The target was the head-tail connector protein of Secundilactobacillus kimchicus.

Target sequence: MSETSLDDLKVSLRIDGTNSDDMLTRFIETAESFIKNAINSTDDVSDFVAQDKVKPLFETAVIALASVYYEYRSAVSPYSANVVNLSVNAIIGQLRGLYDTYSERGGFCEKS

Starting nanobody, numbered sequentially along the chain: EVQLVESGGGLVQAGGSLRLSCVASGINIENNLIAWYRQPPGNERDWVATILGGYTDYADSVKGRFTVSRDNAKNTLYLQMNSLEPEDTATYYCWDYFNNIWGQGTLVTVSS

A model of the two together, with the target as the first chain:
Amino acid sequence: MSETSLDDLKVSLRIDGTNSDDMLTRFIETAESFIKNAINSTDDVSDFVAQDKVKPLFETAVIALASVYYEYRSAVSPYSANVVNLSVNAIIGQLRGLYDTYSERGGFCEKS
Amino acid sequence: EVQLVESGGGLVQAGGSLRLSCVASGINIENNLIAWYRQPPGNERDWVATILGGYTDYADSVKGRFTVSRDNAKNTLYLQMNSLEPEDTATYYCWDYFNNIWGQGTLVTVSS
Repeated sequence: MSETSLDDLKVSLRIDGTNSDDMLTRFIETAESFIKNAINSTDDVSDFVAQDKVKPLFETAVIALASVYYEYRSAVSPYSANVVNLSVNAIIGQLRGLYDTYSERGGFCEKS
Repeated sequence: EVQLVESGGGLVQAGGSLRLSCVASGINIENNLIAWYRQPPGNERDWVATILGGYTDYADSVKGRFTVSRDNAKNTLYLQMNSLEPEDTATYYCWDYFNNIWGQGTLVTVSS
């Protein structure tokens, strides 16, 4: 997990200090694992999500989900009208489509 | 598809202990936000505890008496309930935040 992801999450949550860094890092790692499994449940997608054309989309979903983890960590409402979940699902759909192309070709077009 | 199945409920005297189980399929509990809720008779569902990666948190009313744990190999979440009080009488549910999926519930009755 990159230092940039933690900094981006802290900006999103308006957190200035480092007191929450261990917890926020765990939330980011958990969100990363969730989204990677949602892309493909059996493949190691780490090389895929690191691709320049994929990484911004992946990190957007990770930050969004980790922000929800932080905001709702101790009193999660069962009401499901969370706009963040809808956006994360849409991004996962896009990532799955990109991954299908990536895995069929053994990478993106720069190889050929 | 996502399914959660709770078990382990029953009748217990005040001061006693019970351990509830929530068996998950279709998700990996290690990388999902999963929570325990309870619904006392005639009341709304109340948040009890959350587990998210290595993070746990508890409602004030159960803190120090209840412990959440998981067995990743069995994809099972546990709620250890100690020093039970009649006010803990409720149907207990596990909940997958992201998919908004509930288990069927397991009834805990604490007699005085």

All structures and effects reported here came from computational prediction, not from measurement.

The mutation Tyr97Lys, in the nanobody's CDR3, was predicted to weaken binding greatly. Tyr97 had rested against the target's Val68 and Asn85 and formed a hydrogen bond with the latter. With lysine, no reliable binding arrangement emerged, perhaps because a flexible, charged side chain was a poor partner for the nonpolar valine. The starting design remained the parent sequence.

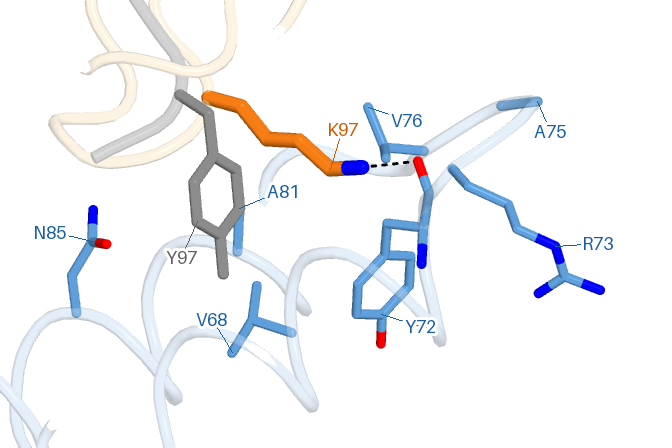
Tyr97Lys is shown near target Val68 and Asn85, with the old side chain in gray, the new one in orange and target residues in blue. These views use one predicted model apiece and draw its polar contacts as dashes; the text follows the consensus of the predictions, so the two can differ.

With Phe98Asn, also in CDR3, predicted affinity rose. Phenylalanine had touched the target's Phe34, Leu65, Asn85, Val88 and Asn89. Asparagine kept only Phe34 of these but added a hydrogen bond to target Tyr69, which also gained one from the backbone of nanobody Asn31. These polar links apparently outweighed the lost packing, and the variant became the parent sequence.

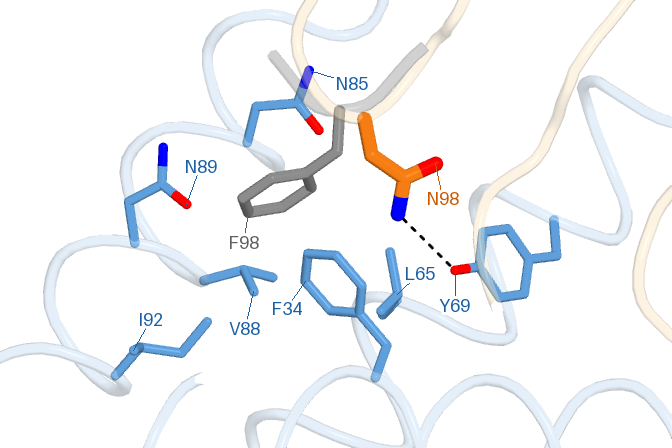
Phe98Asn is shown with target Phe34, Leu65, Tyr69 and Asn85.

The Leu33Gln/Leu52Phe variant was expected to be a much weaker binder and was discarded. Leu33 in CDR1 had lain against target Tyr69 and Tyr72, and Leu52 in CDR2 against target Phe27 and Tyr69. The variant could not be placed on the target with confidence. Either a polar amide or a bulky ring might have disturbed this aromatic patch, but their effects could not be separated.

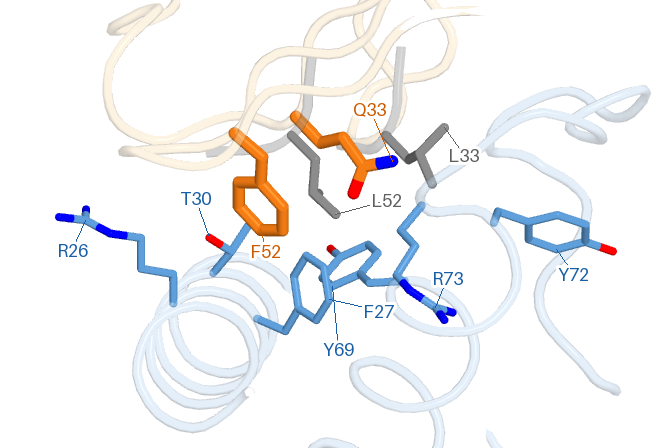
Leu33Gln/Leu52Phe is shown with target Phe27, Tyr69 and Tyr72.

Thr56Ile, in CDR2, lowered predicted affinity and was not kept. Neither side chain made a persistent contact with the target. Nanobody Asn31 lost its contact with target Thr30, but the contacts offered no clear explanation for the decline.

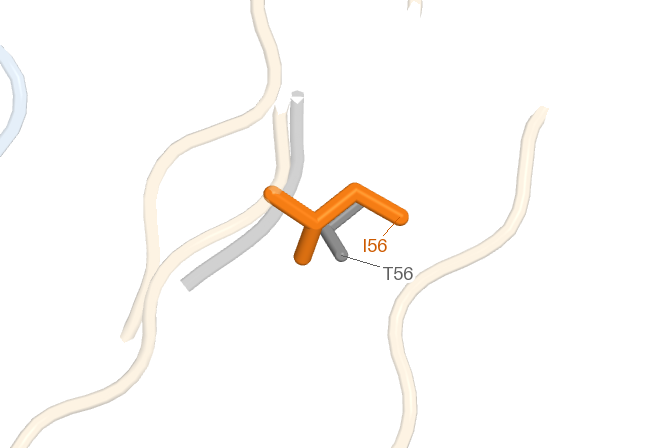
Thr56Ile is shown with no target residue close enough to be drawn.

The Leu52Ile variant was predicted to bind more tightly. Isoleucine preserved leucine's contacts with target Phe27 and Tyr69 and also reached Arg73 in a target loop. The two side chains have the same size and similar hydrophobicity, so the gain probably came from shape, with isoleucine branching closer to the backbone. Ile52 joined Asn98 in the parent sequence.

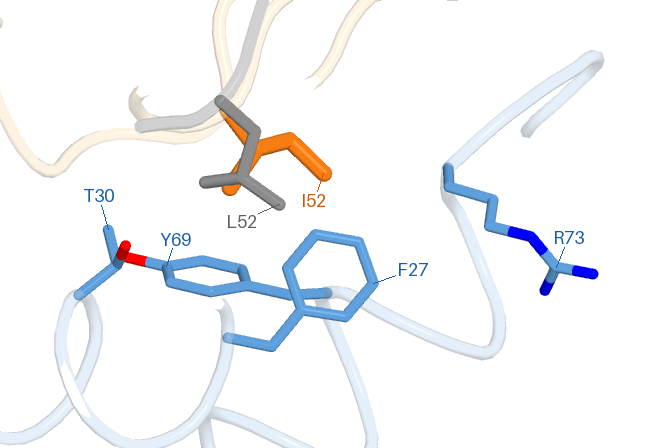
Leu52Ile is shown with target Phe27, Tyr69 and Arg73.

Predicted affinity fell sharply with the CDR3 pair Trp95Phe/Asn98Ser, which was set aside. Phe95 still met target Pro78, as tryptophan had. Ser98 stayed against target Phe34 and made a backbone hydrogen bond to Asn85, but asparagine's bond to Tyr69 was gone. Nanobody Tyr97 also lost its packing against target Asn85. Serine may have been too short to reach Tyr69, although the smaller ring at position 95 could have contributed.

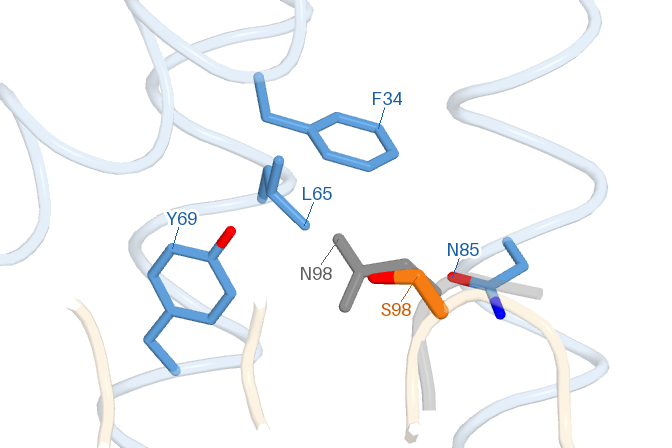
Asn98Ser, from the Trp95Phe/Asn98Ser variant, is shown with target Phe34, Tyr69 and Asn85.

Leu33Tyr was expected to give a weaker binder, and the parent sequence kept its leucine. Tyrosine retained the contacts with target Tyr69 and Tyr72 and added a hydrogen bond to the Tyr72 backbone. However, nanobody Asn31 lost both its contact with target Thr30 and its backbone bond to Tyr69. The larger ring seemed to have gained one interaction by displacing a nearby part of CDR1.

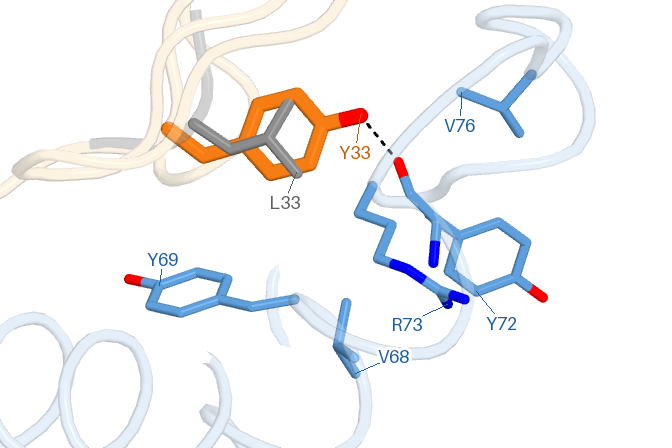
Leu33Tyr is shown with target Tyr69 and Tyr72.

The Asn98Ile variant was predicted to bind far more weakly and was dropped. Isoleucine still touched target Phe34, but its hydrocarbon side chain could not form the hydrogen bond to Tyr69. Nanobody Asn31 again lost contact with target Thr30. The result suggested that position 98 needed a polar partner for Tyr69 more than it needed hydrophobic bulk.

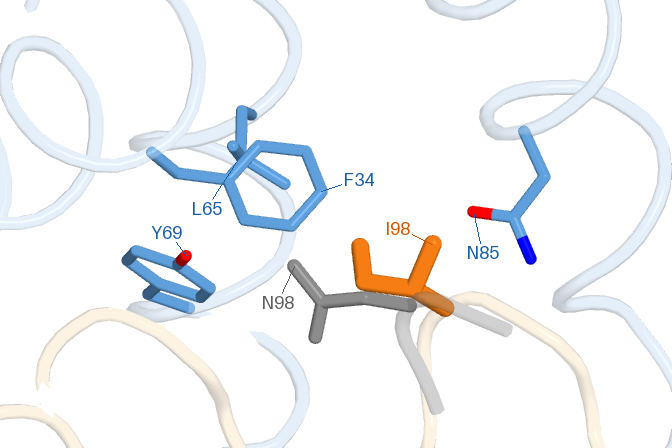
Asn98Ile is shown with target Phe34 and Tyr69.

Asn31Phe/Tyr97Leu raised predicted affinity. In CDR1, Phe31 kept asparagine's contacts with target Thr30, Ser33 and Phe34 and its backbone bond to Tyr69, while offering more nonpolar surface. Leu97 retained the contacts with target Val68 and Ala81 and the backbone bond to Asn85. It added Tyr72 but gave up tyrosine's other interactions with Asn85. Nanobody Asp57 also lost a hydrogen bond to target Ser74. Better hydrophobic packing was a plausible cause of the gain, though neither mutation could be credited alone. Both entered the parent sequence.

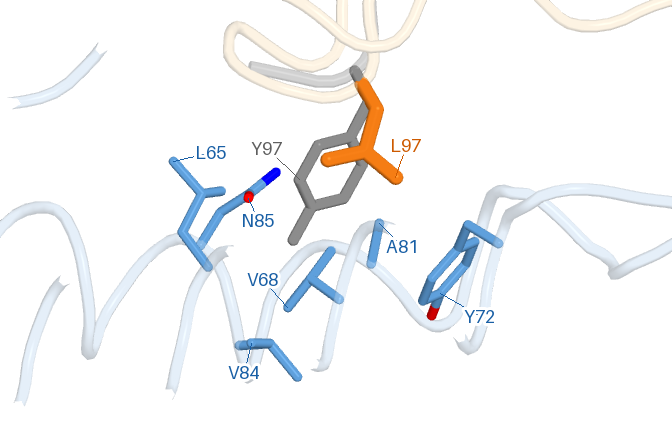
Tyr97Leu, from the Asn31Phe/Tyr97Leu variant, is shown with target Val68, Tyr72, Ala81 and Asn85.

Leu33Thr/Thr50Arg caused a large fall in predicted affinity and was not carried forward. In CDR2, Thr50 had touched target Arg73 and bonded to its backbone, whereas Arg50 bonded to the backbones of Tyr72, Arg73 and Ala75. The short Thr33 kept target Tyr69 but lost Tyr72. Elsewhere, the hydrogen bonds from nanobody Phe31 to target Tyr69 and from framework Tyr37 to target Val76 disappeared. The pair appeared to shift the interface, at a cost that the new bonds did not repay.

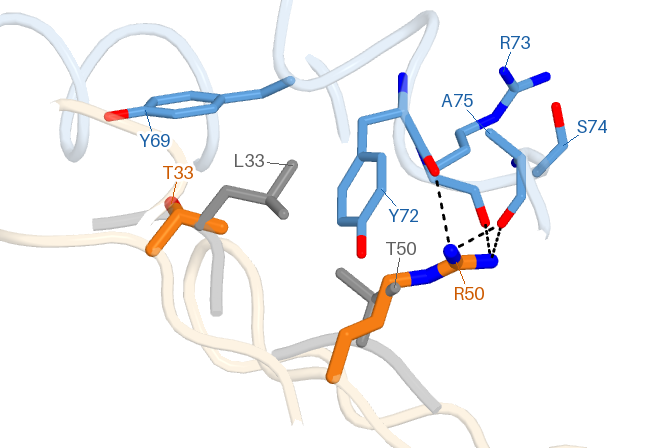
Leu33Thr/Thr50Arg is shown with target Tyr69, Tyr72, Arg73 and Ala75.

The CDR1 variant Phe31Asn/Asn32Tyr was predicted to bind more weakly, leaving the parent sequence unchanged. The restored Asn31 kept target Ser33, Phe34 and the backbone bond to Tyr69, but lost Thr30. Tyr32 touched only target Phe34, as asparagine had. Moving the aromatic ring one position along thus reached nothing new. This was consistent with a benefit from Phe31, although Tyr32 might itself have been unfavorable.

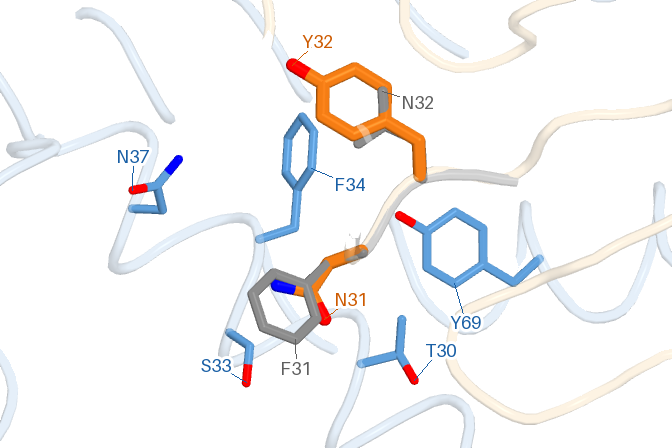
Phe31Asn/Asn32Tyr is shown with target Thr30, Ser33 and Phe34.

Gly54Asp, in CDR2, left predicted affinity essentially unchanged and was not adopted. Glycine and aspartate both only grazed target Arg26, and nanobody Trp95 lost a contact with target Tyr72. An acid near an arginine can form a salt bridge, but no persistent one appeared at this edge of the interface.

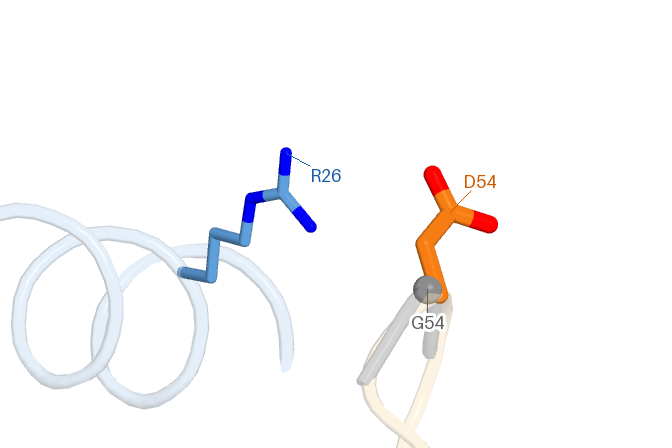
Gly54Asp is shown with target Arg26.

The CDR2 variant Ile52Leu/Asp57Gln was expected to be a far weaker binder and was rejected. Ile52 had contacted target Phe27, Tyr69 and Arg73, while Asp57 had only brushed Arg73 and Ser74. No dependable complex was obtained for the variant. Because earlier designs had docked with Leu52, the loss of Asp57 was the likelier cause, though this pair did not isolate it.

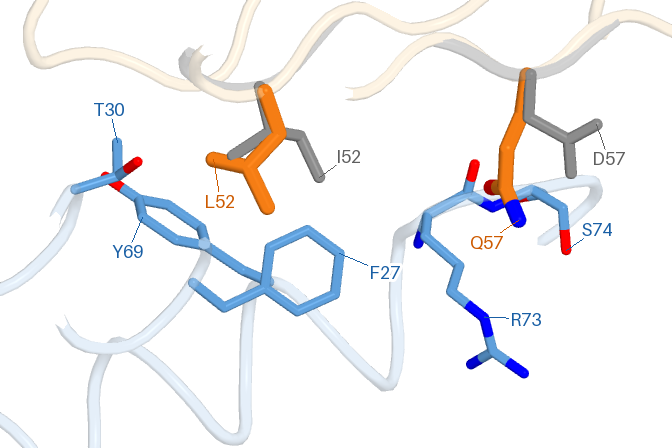
Ile52Leu/Asp57Gln is laid onto the parent sequence's pose, with target Phe27, Tyr69, Arg73 and Ser74.

With Asn98Val, predicted affinity dropped steeply, so asparagine stayed. Valine touched target Phe34 and made a backbone bond to Asn85, but lacked the hydrogen bond to Tyr69. New contacts from nanobody Leu97 to target Tyr69 and from nanobody Asn100 to target Asn82 did not compensate. Phenylalanine, serine, isoleucine and valine had all lacked the Tyr69 bond, which pointed to it as asparagine's advantage.

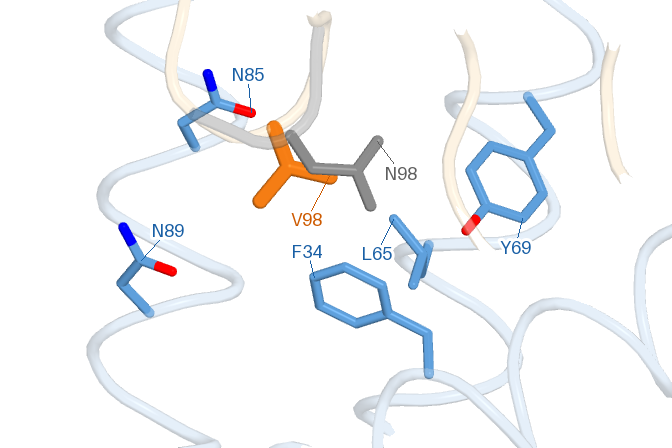
Asn98Val is shown with target Phe34, Tyr69 and Asn85.

The Tyr55Trp variant, altered in CDR2, was predicted to bind about as tightly as the parent sequence and did not replace it. Tryptophan kept tyrosine's contacts with target Met23, Phe27 and Arg73 and extended to Arg26. Either aromatic ring seemed to cover this surface adequately, and the extra contact brought no evident benefit.

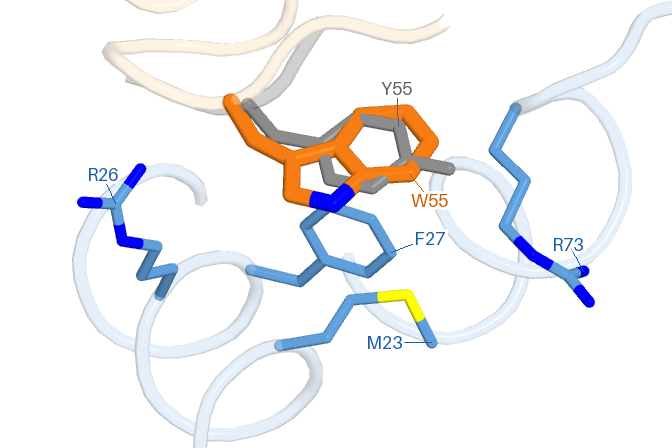
Tyr55Trp is shown with target Met23, Arg26, Phe27 and Arg73.

Asp57Ala was predicted to weaken binding severely and was not retained. Although aspartate had made only marginal contact with target Arg73 and Ser74, the alanine variant yielded no trustworthy complex. This single mutation showed that Asp57 mattered in the predictions, as the glutamine variant had suggested. Direct contacts did not explain why, but its negative charge may have complemented Arg73, or its side chain may have supported the shape of CDR2.

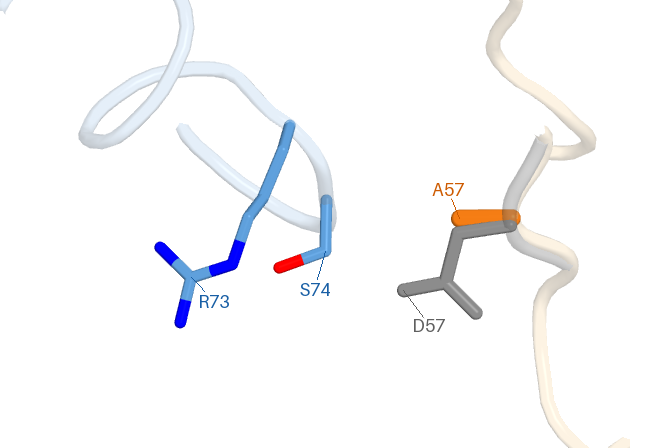
Asp57Ala is laid onto the parent sequence's pose, with target Arg73 and Ser74.

The best design overall carried Asn31Phe/Leu52Ile/Tyr97Leu/Phe98Asn. It had a confidently modelled interface and was predicted to bind far more tightly than the starting nanobody.

Final sequence: EVQLVESGGGLVQAGGSLRLSCVASGINIEFNLIAWYRQPPGNERDWVATIIGGYTDYADSVKGRFTVSRDNAKNTLYLQMNSLEPEDTATYYCWDLNNNIWGQGTLVTVSS

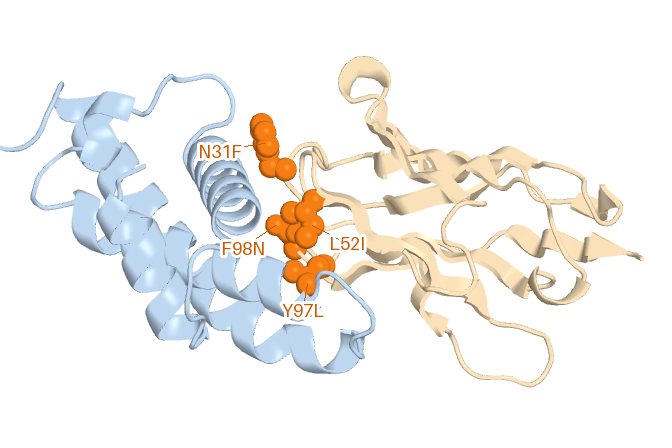
The whole final complex is shown with the target in pale blue, the nanobody in pale orange and the side chains that differ from the start as orange spheres.

The predictions favored a binder that covered the target's aromatic helical surface with closely fitting nonpolar side chains. On the nanobody, these were Leu33 against target Tyr69 and Tyr72, Ile52 against Phe27, Tyr69 and Arg73, and tyrosine or tryptophan at position 55 against Met23 and Phe27. Phe31 beside target Phe34 and Leu97 beside target Val68 and Ala81 were favored as a pair. Nanobody Trp95 and Trp102 covered target Pro78, while nanobody Tyr37, Trp47 and Thr50 held the target loop from Arg73 to Val76.

The predictions also favored specific polar features: Asn98 and the backbone of nanobody residue 31 bonding to target Tyr69, and Asp57 near target Arg73. They disfavored lysine at nanobody position 97, nonpolar residues at 98, tyrosine at 33, isoleucine at 56 and removal of the acid at 57. Polar residues at 33, arginine at 50, phenylalanine at 52 or 95, serine at 98 and tyrosine at 32 fared poorly too, but were tested only in pairs. Above all, the predictions argued against adding bulk or new hydrogen bonds at the expense of the bonds to target Tyr69.